Designing a nanobody against a Bacteroides T9SS type A sorting domain-containing protein

The target is a T9SS type A sorting domain-containing protein from Bacteroides, possibly just one domain of it: MYYYHLQSYQTFNPAKGSTAINCYIPLETVNAYIQIYNTMGGMVLKLPIGTKGQNEIYVDTYKLPNGIYIYSLVTDGRLIDTKRMIIAN

The starting nanobody, numbered sequentially along its chain like the target, is: QVQLVESGGGLVQAGGSLRLSCAVSGRTSSIRNNGWFRQAPGKEREFVAGISVSDGSTYVADSAKGRFTISRDNAKNSVYLQMDSLKPEDTALYYCAANRFSEDLVIRMMPFYQYWGQGTQVTVSS

Predicted starting complex, target first:
């Protein structure tokens, strides 16, 4: 049983955009990604997670329209968890 | 594992009705949403209707709004699609699907469904 600990929060960092994503990646994981979708179901970003354990990933939202997005954790080809976030530049 | 088995498809005249059933079995306690999708020949599979297991909220695609109703029987782990005022363009293979995510927004999104039935054919004649 794994605790992946997926959550997002808003940041006020103009150089990094408005959203950070926290997750925990189990040590035995080979590949891990954050995938971000618009509300029409289209993938707009795929962000590799290169380290195991606790991660904080900043989403570069400069080129994304403001609005609601879905973010998902994918490990080893499996969709682990998914939640919504708001991008407000 | 979760298994889904559709039934209730068939041939019906335009203006008629059909009720599709989906029996859900296996490790059903993890299921958070159920959906119906359809695929007409030569077209991509598309969302038709979805239901949240936790609060019963329903979502219906614009092409089916007012004509189709999704429901769920929690005691039987069964999902239903009542299809009224059928049109020839409703002709398709209809799939029952399920996912395990609590996020309501993914109910309409095919990539987020992990469990699928084999489909039941609905044919609407003029």

All structures and binding effects described here are computed predictions, not measurements.

1. What happens if the nanobody takes R to K at position 32, in CDR1, and P to K at position 111, in CDR3? The modelled interface improves, and this mutant becomes the running best. P111 only grazes the target's G41 and L79, whereas the longer, more flexible K111 rests against target Y37 and hydrogen bonds to the backbone of G41. The binder's E103 loses its contact with target I70. Position 32 makes no lasting contact either way, so K111 is the likelier cause, though the pair is not separated.

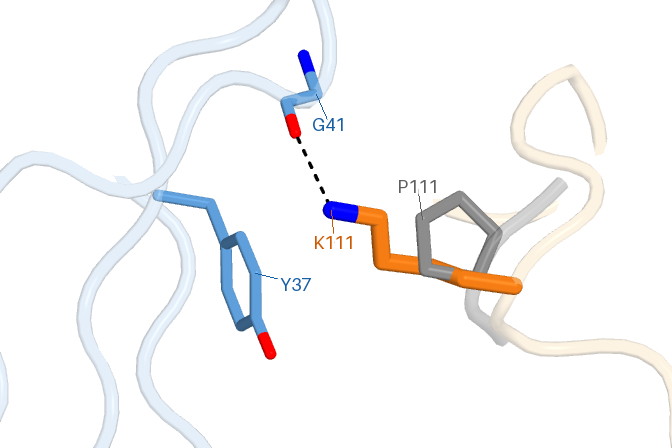
P to K at position 111 beside target Y37 and G41, with the old side chain gray, the new one orange and target residues blue. Dashes in these pictures mark polar contacts in a single prediction; the text follows the consensus of the predictions, so the two can differ.

2. How does CDR3 respond to F to S at position 101, L to V at position 105 and F to L at position 112? The combination is predicted to be strongly deleterious. In the running best, F101 lies on target L79, D81 and T82, L105 on I70 and R84, and F112 on Y37, L79 and T82. The mutant cannot be placed reliably on the target. Every replacement is smaller, so lost hydrophobic packing is a plausible reason.

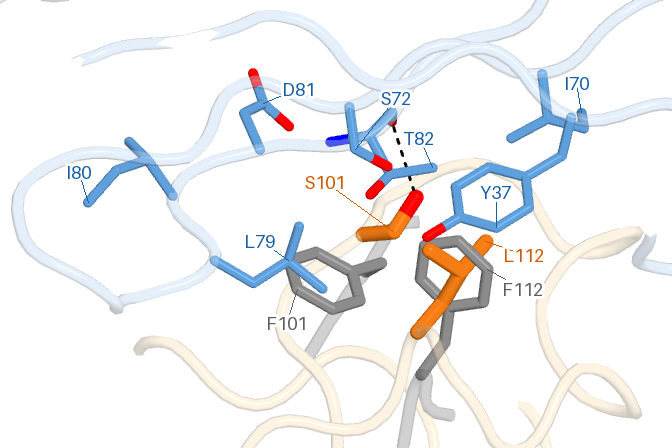
F to S at position 101 and F to L at position 112, near target Y37, I70, L79 and T82.

3. What of E to Y at position 103 with K to G at position 111, both in CDR3? The modelled interface deteriorates sharply. The binder's E103 forms a salt bridge with target R84 and a hydrogen bond to its backbone. Tyrosine has no charge to offer that arginine, and glycine has no side chain to lay against target Y37. No dependable pose emerges, and either loss could be responsible.

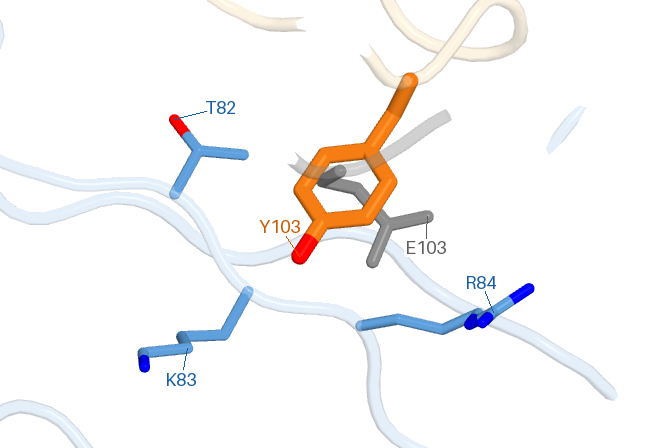
E to Y at position 103, with target T82, K83 and R84.

4. Suppose CDR3 receives L to R at position 105 and F to D at position 112: what follows? This pair is predicted to be severely damaging, and the mutant's placement becomes uncertain. Charges replace the nonpolar side chains that cover target I70, Y37 and L79. Burying a charge costs its favorable contact with water, and R105 might also be repelled by target R84.

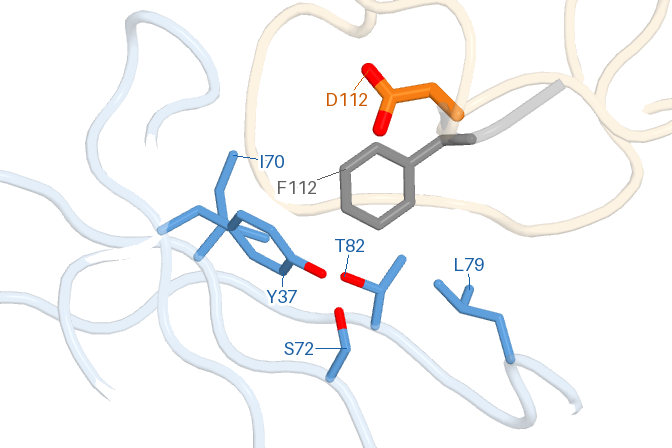
F to D at position 112, overlaid on the earlier design's pose, near target Y37, I70, L79 and T82.

5. What about the CDR3 neighbors, with L to S at position 105 and V to I at position 106? The prediction is strongly deleterious, with no trustworthy binding pose. L105 covers target I70 and R84, while V106 meets I70 and T82. Isoleucine adds just one carbon to valine, but serine gives up most of leucine's nonpolar surface. That makes S105 the stronger suspect on chemical grounds.

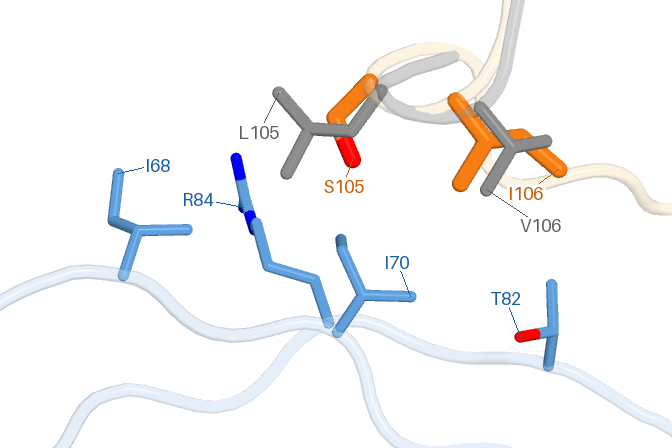
L to S at position 105 and V to I at position 106, with target I68, I70, T82 and R84.

6. Where do F to Y at position 101, D to T at position 104 and L to Q at position 105 take this loop? The modelled interface deteriorates badly, leaving no convincing pose. Y101 adds a hydroxyl to the ring that sits on target L79, D81 and T82. T104 removes a negative charge at the fringe of target R84, and Q105 puts a polar amide where leucine meets I70. Any of these could contribute.

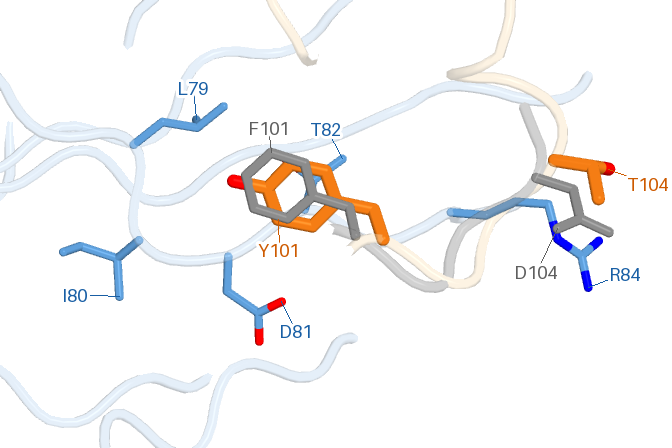
F to Y at position 101 and D to T at position 104, with target L79 through T82 and R84.

7. What is the effect of F to T at position 101 with D to W at position 104, again in CDR3? It is predicted to be deleterious. The small T101 keeps target T82 but no longer reaches L79 or D81, and the binder's F112 also lets go of L79. W104 finds no stable partner, where aspartate at least brushed target R84. The lost packing suggests that position 101 needs a broad side chain, although W104 may share the cost.

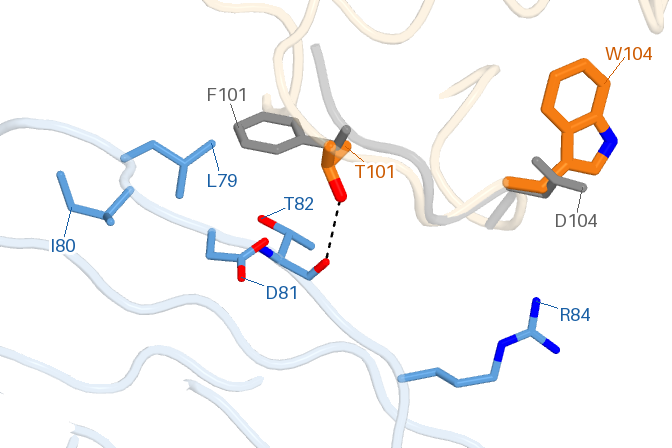
F to T at position 101 and D to W at position 104, with target L79 through T82 and R84.

8. How does CDR3 fare with N to M at position 99 and V to I at position 106? The pair is predicted to be beneficial, and both mutations join the running best. I106 meets target I70 and T82 just as valine does, perhaps filling the space more fully. Position 99 stays off the target, so any effect there is presumably indirect. The binder's F101 gains target I80, while E103 loses its hydrogen bond to the R84 backbone. Since isoleucine fits here, S105 looks more likely to be the trouble in mutant 5.

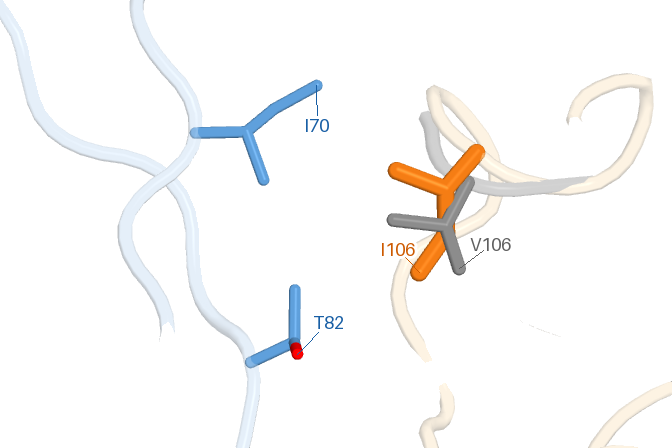
V to I at position 106, with target I70 and T82.

9. What comes of S to R at position 52, in CDR2, and S to P at position 102, in CDR3? The mutant is predicted to be highly damaging and has no well-defined pose. Neither serine holds on to the target, so lost contacts do not explain this. Proline restricts the backbone and removes its amide hydrogen, which could distort the loop between the binder's F101 and E103.

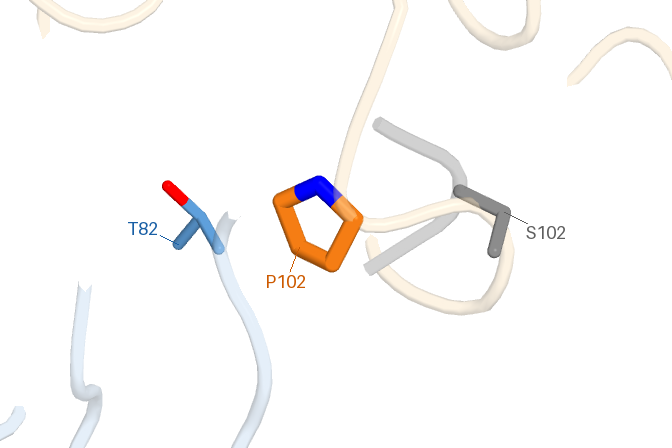
S to P at position 102, overlaid on the earlier design's pose, with target T82.

10. And if S to P at position 102 is paired with S to R at position 30, in CDR1? The modelled interface again deteriorates steeply, and the binder's position cannot be assigned with confidence. S30 likewise has no regular partner on the target. P102 is common to this mutant and the previous one, which strengthens the inference that it disturbs CDR3, though it is not tested alone.

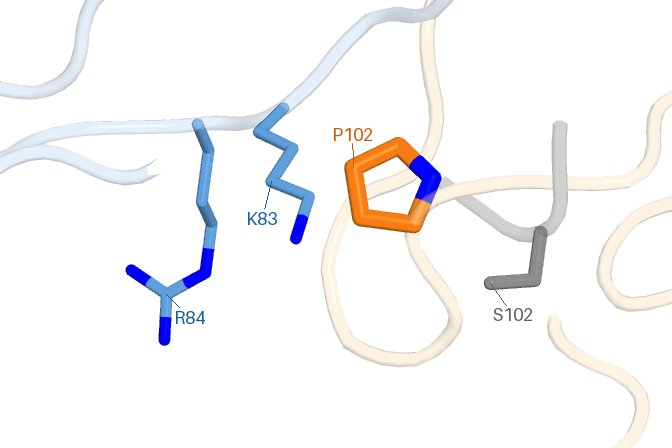
S to P at position 102, with target K83 and R84.

11. What do R to V at position 100 and I to W at position 106 do in CDR3? They are predicted to be very deleterious, and no reliable complex forms in the model. The binder's R100 hydrogen bonds to the backbone of target L79 and I80, which valine's side chain cannot do. Tryptophan may also be too bulky for the spot that I106 occupies against target I70 and T82.

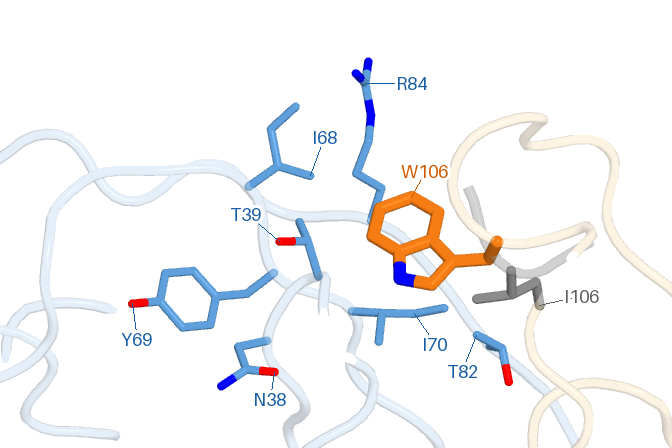
I to W at position 106, near target I68, I70, T82 and R84.

12. How does the binder take R to I at position 27, in CDR1, with R to L at position 100 and L to V at position 105, in CDR3? The set is predicted to be strongly damaging. L100 loses the hydrogen bonds to target L79 and I80, and V105 touches I68 instead of R84. The binder's E103 picks up target K83, but I106 leaves T82 and K111 loses its bond to G41. Position 27 stays clear of the target. Changes this widespread suggest that the loop shifts as a whole.

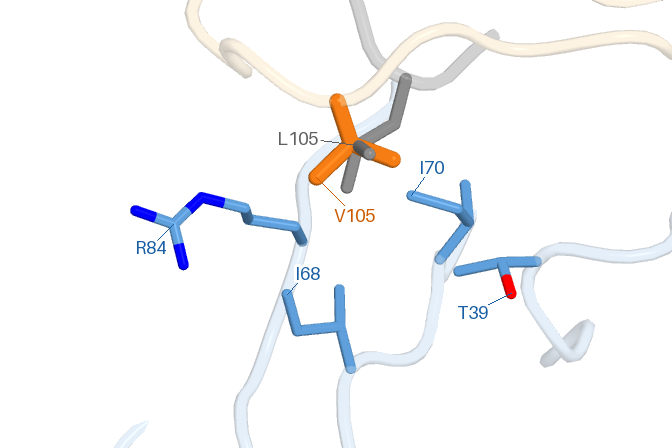
L to V at position 105, with target T39, I68, I70 and R84.

13. What results from S to R at position 30, in CDR1, with M to I at position 109 and M to P at position 110, in CDR3? The combination is predicted to be advantageous, and it is carried forward as the running best. M109 touches target T39, G41 and I70, whereas the branched I109 settles on M40 and G41. The binder's K111 gains packing against G41, and F112 against I70. Neither position 30 nor 110 engages the target, but P110 may stiffen the loop in a useful shape. No single mutation can be credited, although the presence of R30 points further to P102 as the problem in mutant 10.

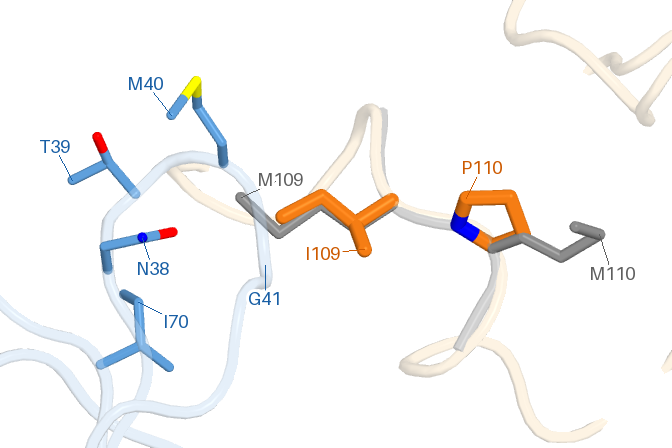
M to I at position 109 and M to P at position 110, near target T39, M40, G41 and I70.

14. What happens in CDR3 with F to Y at position 101, I to T at position 106 and F to S at position 112? The modelled interface deteriorates greatly, and the pose is left unresolved. F101 spans target L79 through T82, while I106 and F112 share I70 and T82, with F112 also on Y37. Each replacement brings a hydroxyl, and those at 106 and 112 also remove bulk, probably leaving this largely nonpolar patch poorly covered.

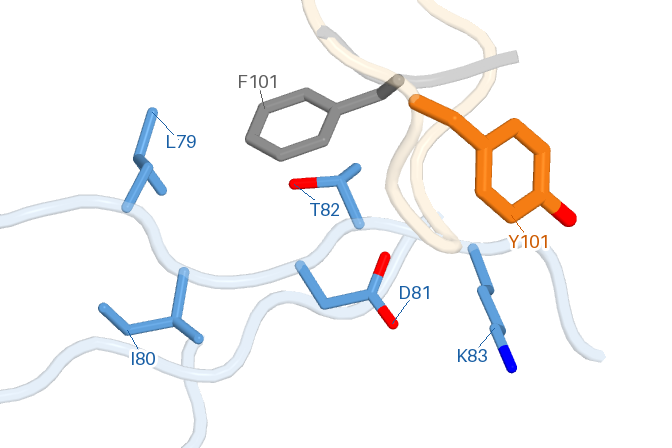
F to Y at position 101, overlaid on the earlier design's pose, with target L79 through K83.

15. What if CDR3 takes F to M at position 101 and L to F at position 105? This is predicted to be severely deleterious, with no credible pose. Both side chains remain hydrophobic, so shape probably matters too. Methionine lacks the flat face that F101 presents to target L79 through T82, and a rigid ring may not fit where L105 meets I70 and R84.

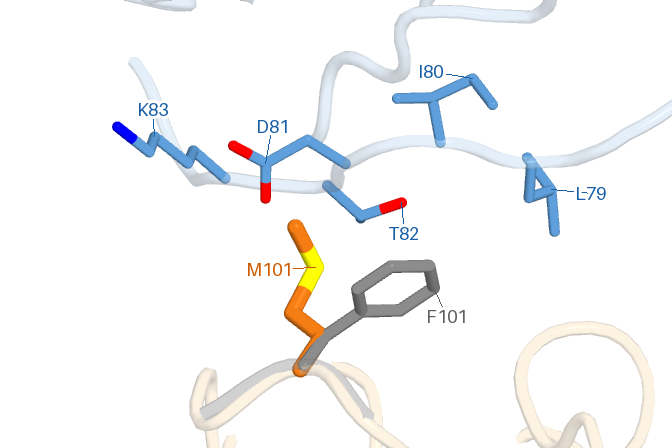
F to M at position 101, overlaid on the earlier design's pose, with target L79 through K83.

16. What is the result of R to Q at position 30, in CDR1, with I to A at position 106 and F to W at position 112, in CDR3? The mutant is predicted to be strongly damaging. A106 loses target T82 and scarcely reaches I70, and position 30 remains out of contact. Yet W112 keeps the target contacts of phenylalanine and adds S72 and L79, while the binder's E103 gains K83 and a hydrogen bond to the R84 backbone. A gap at 106 may outweigh these additions, or tryptophan may fit awkwardly. A wider footprint need not mean better predicted binding.

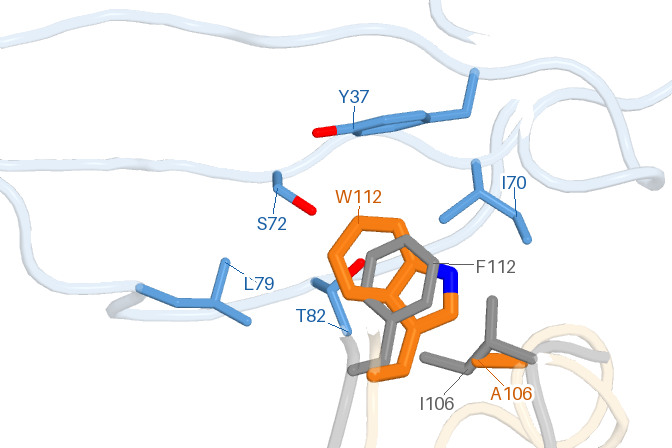
I to A at position 106 and F to W at position 112, with target Y37, I70, S72, L79 and T82.

The best design overall is mutant 13, which includes the mutations of mutants 1 and 8. It has a confidently modelled interface and is predicted to be far better than the start: QVQLVESGGGLVQAGGSLRLSCAVSGRTSRIKNNGWFRQAPGKEREFVAGISVSDGSTYVADSAKGRFTISRDNAKNSVYLQMDSLKPEDTALYYCAAMRFSEDLIIRIPKFYQYWGQGTQVTVSS

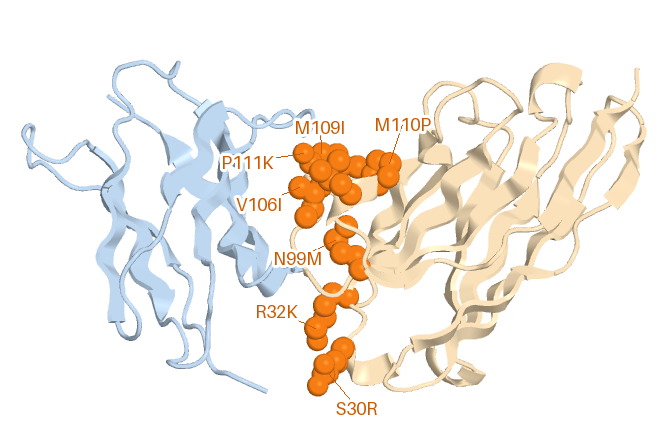
The whole final complex, with the target pale blue, the binder pale orange and the side chains that differ from the start as orange spheres.

The predictions favor a CDR3 that covers the target's strand residues Y37, I70, L79 and T82 with well-fitting nonpolar side chains: phenylalanine at binder positions 101 and 112, leucine at 105 and isoleucine at 106. Around that core, they favor R100 hydrogen bonding to the target's L79 backbone, and acidic E103 and D104 forming salt bridges with target R84. At the target's M40 and G41 loop, the preferred design has a branched I109 and a long K111, which bonds to the G41 backbone and also lies against Y37.

The predictions disfavor mutants that shrink the core side chains or make them polar or charged, remove R100 or E103, put proline at 102, or introduce larger aromatics at 105, 106 or 112. Because every mutant changes several residues, these preferences are inferred from combinations and are less certain for any one position.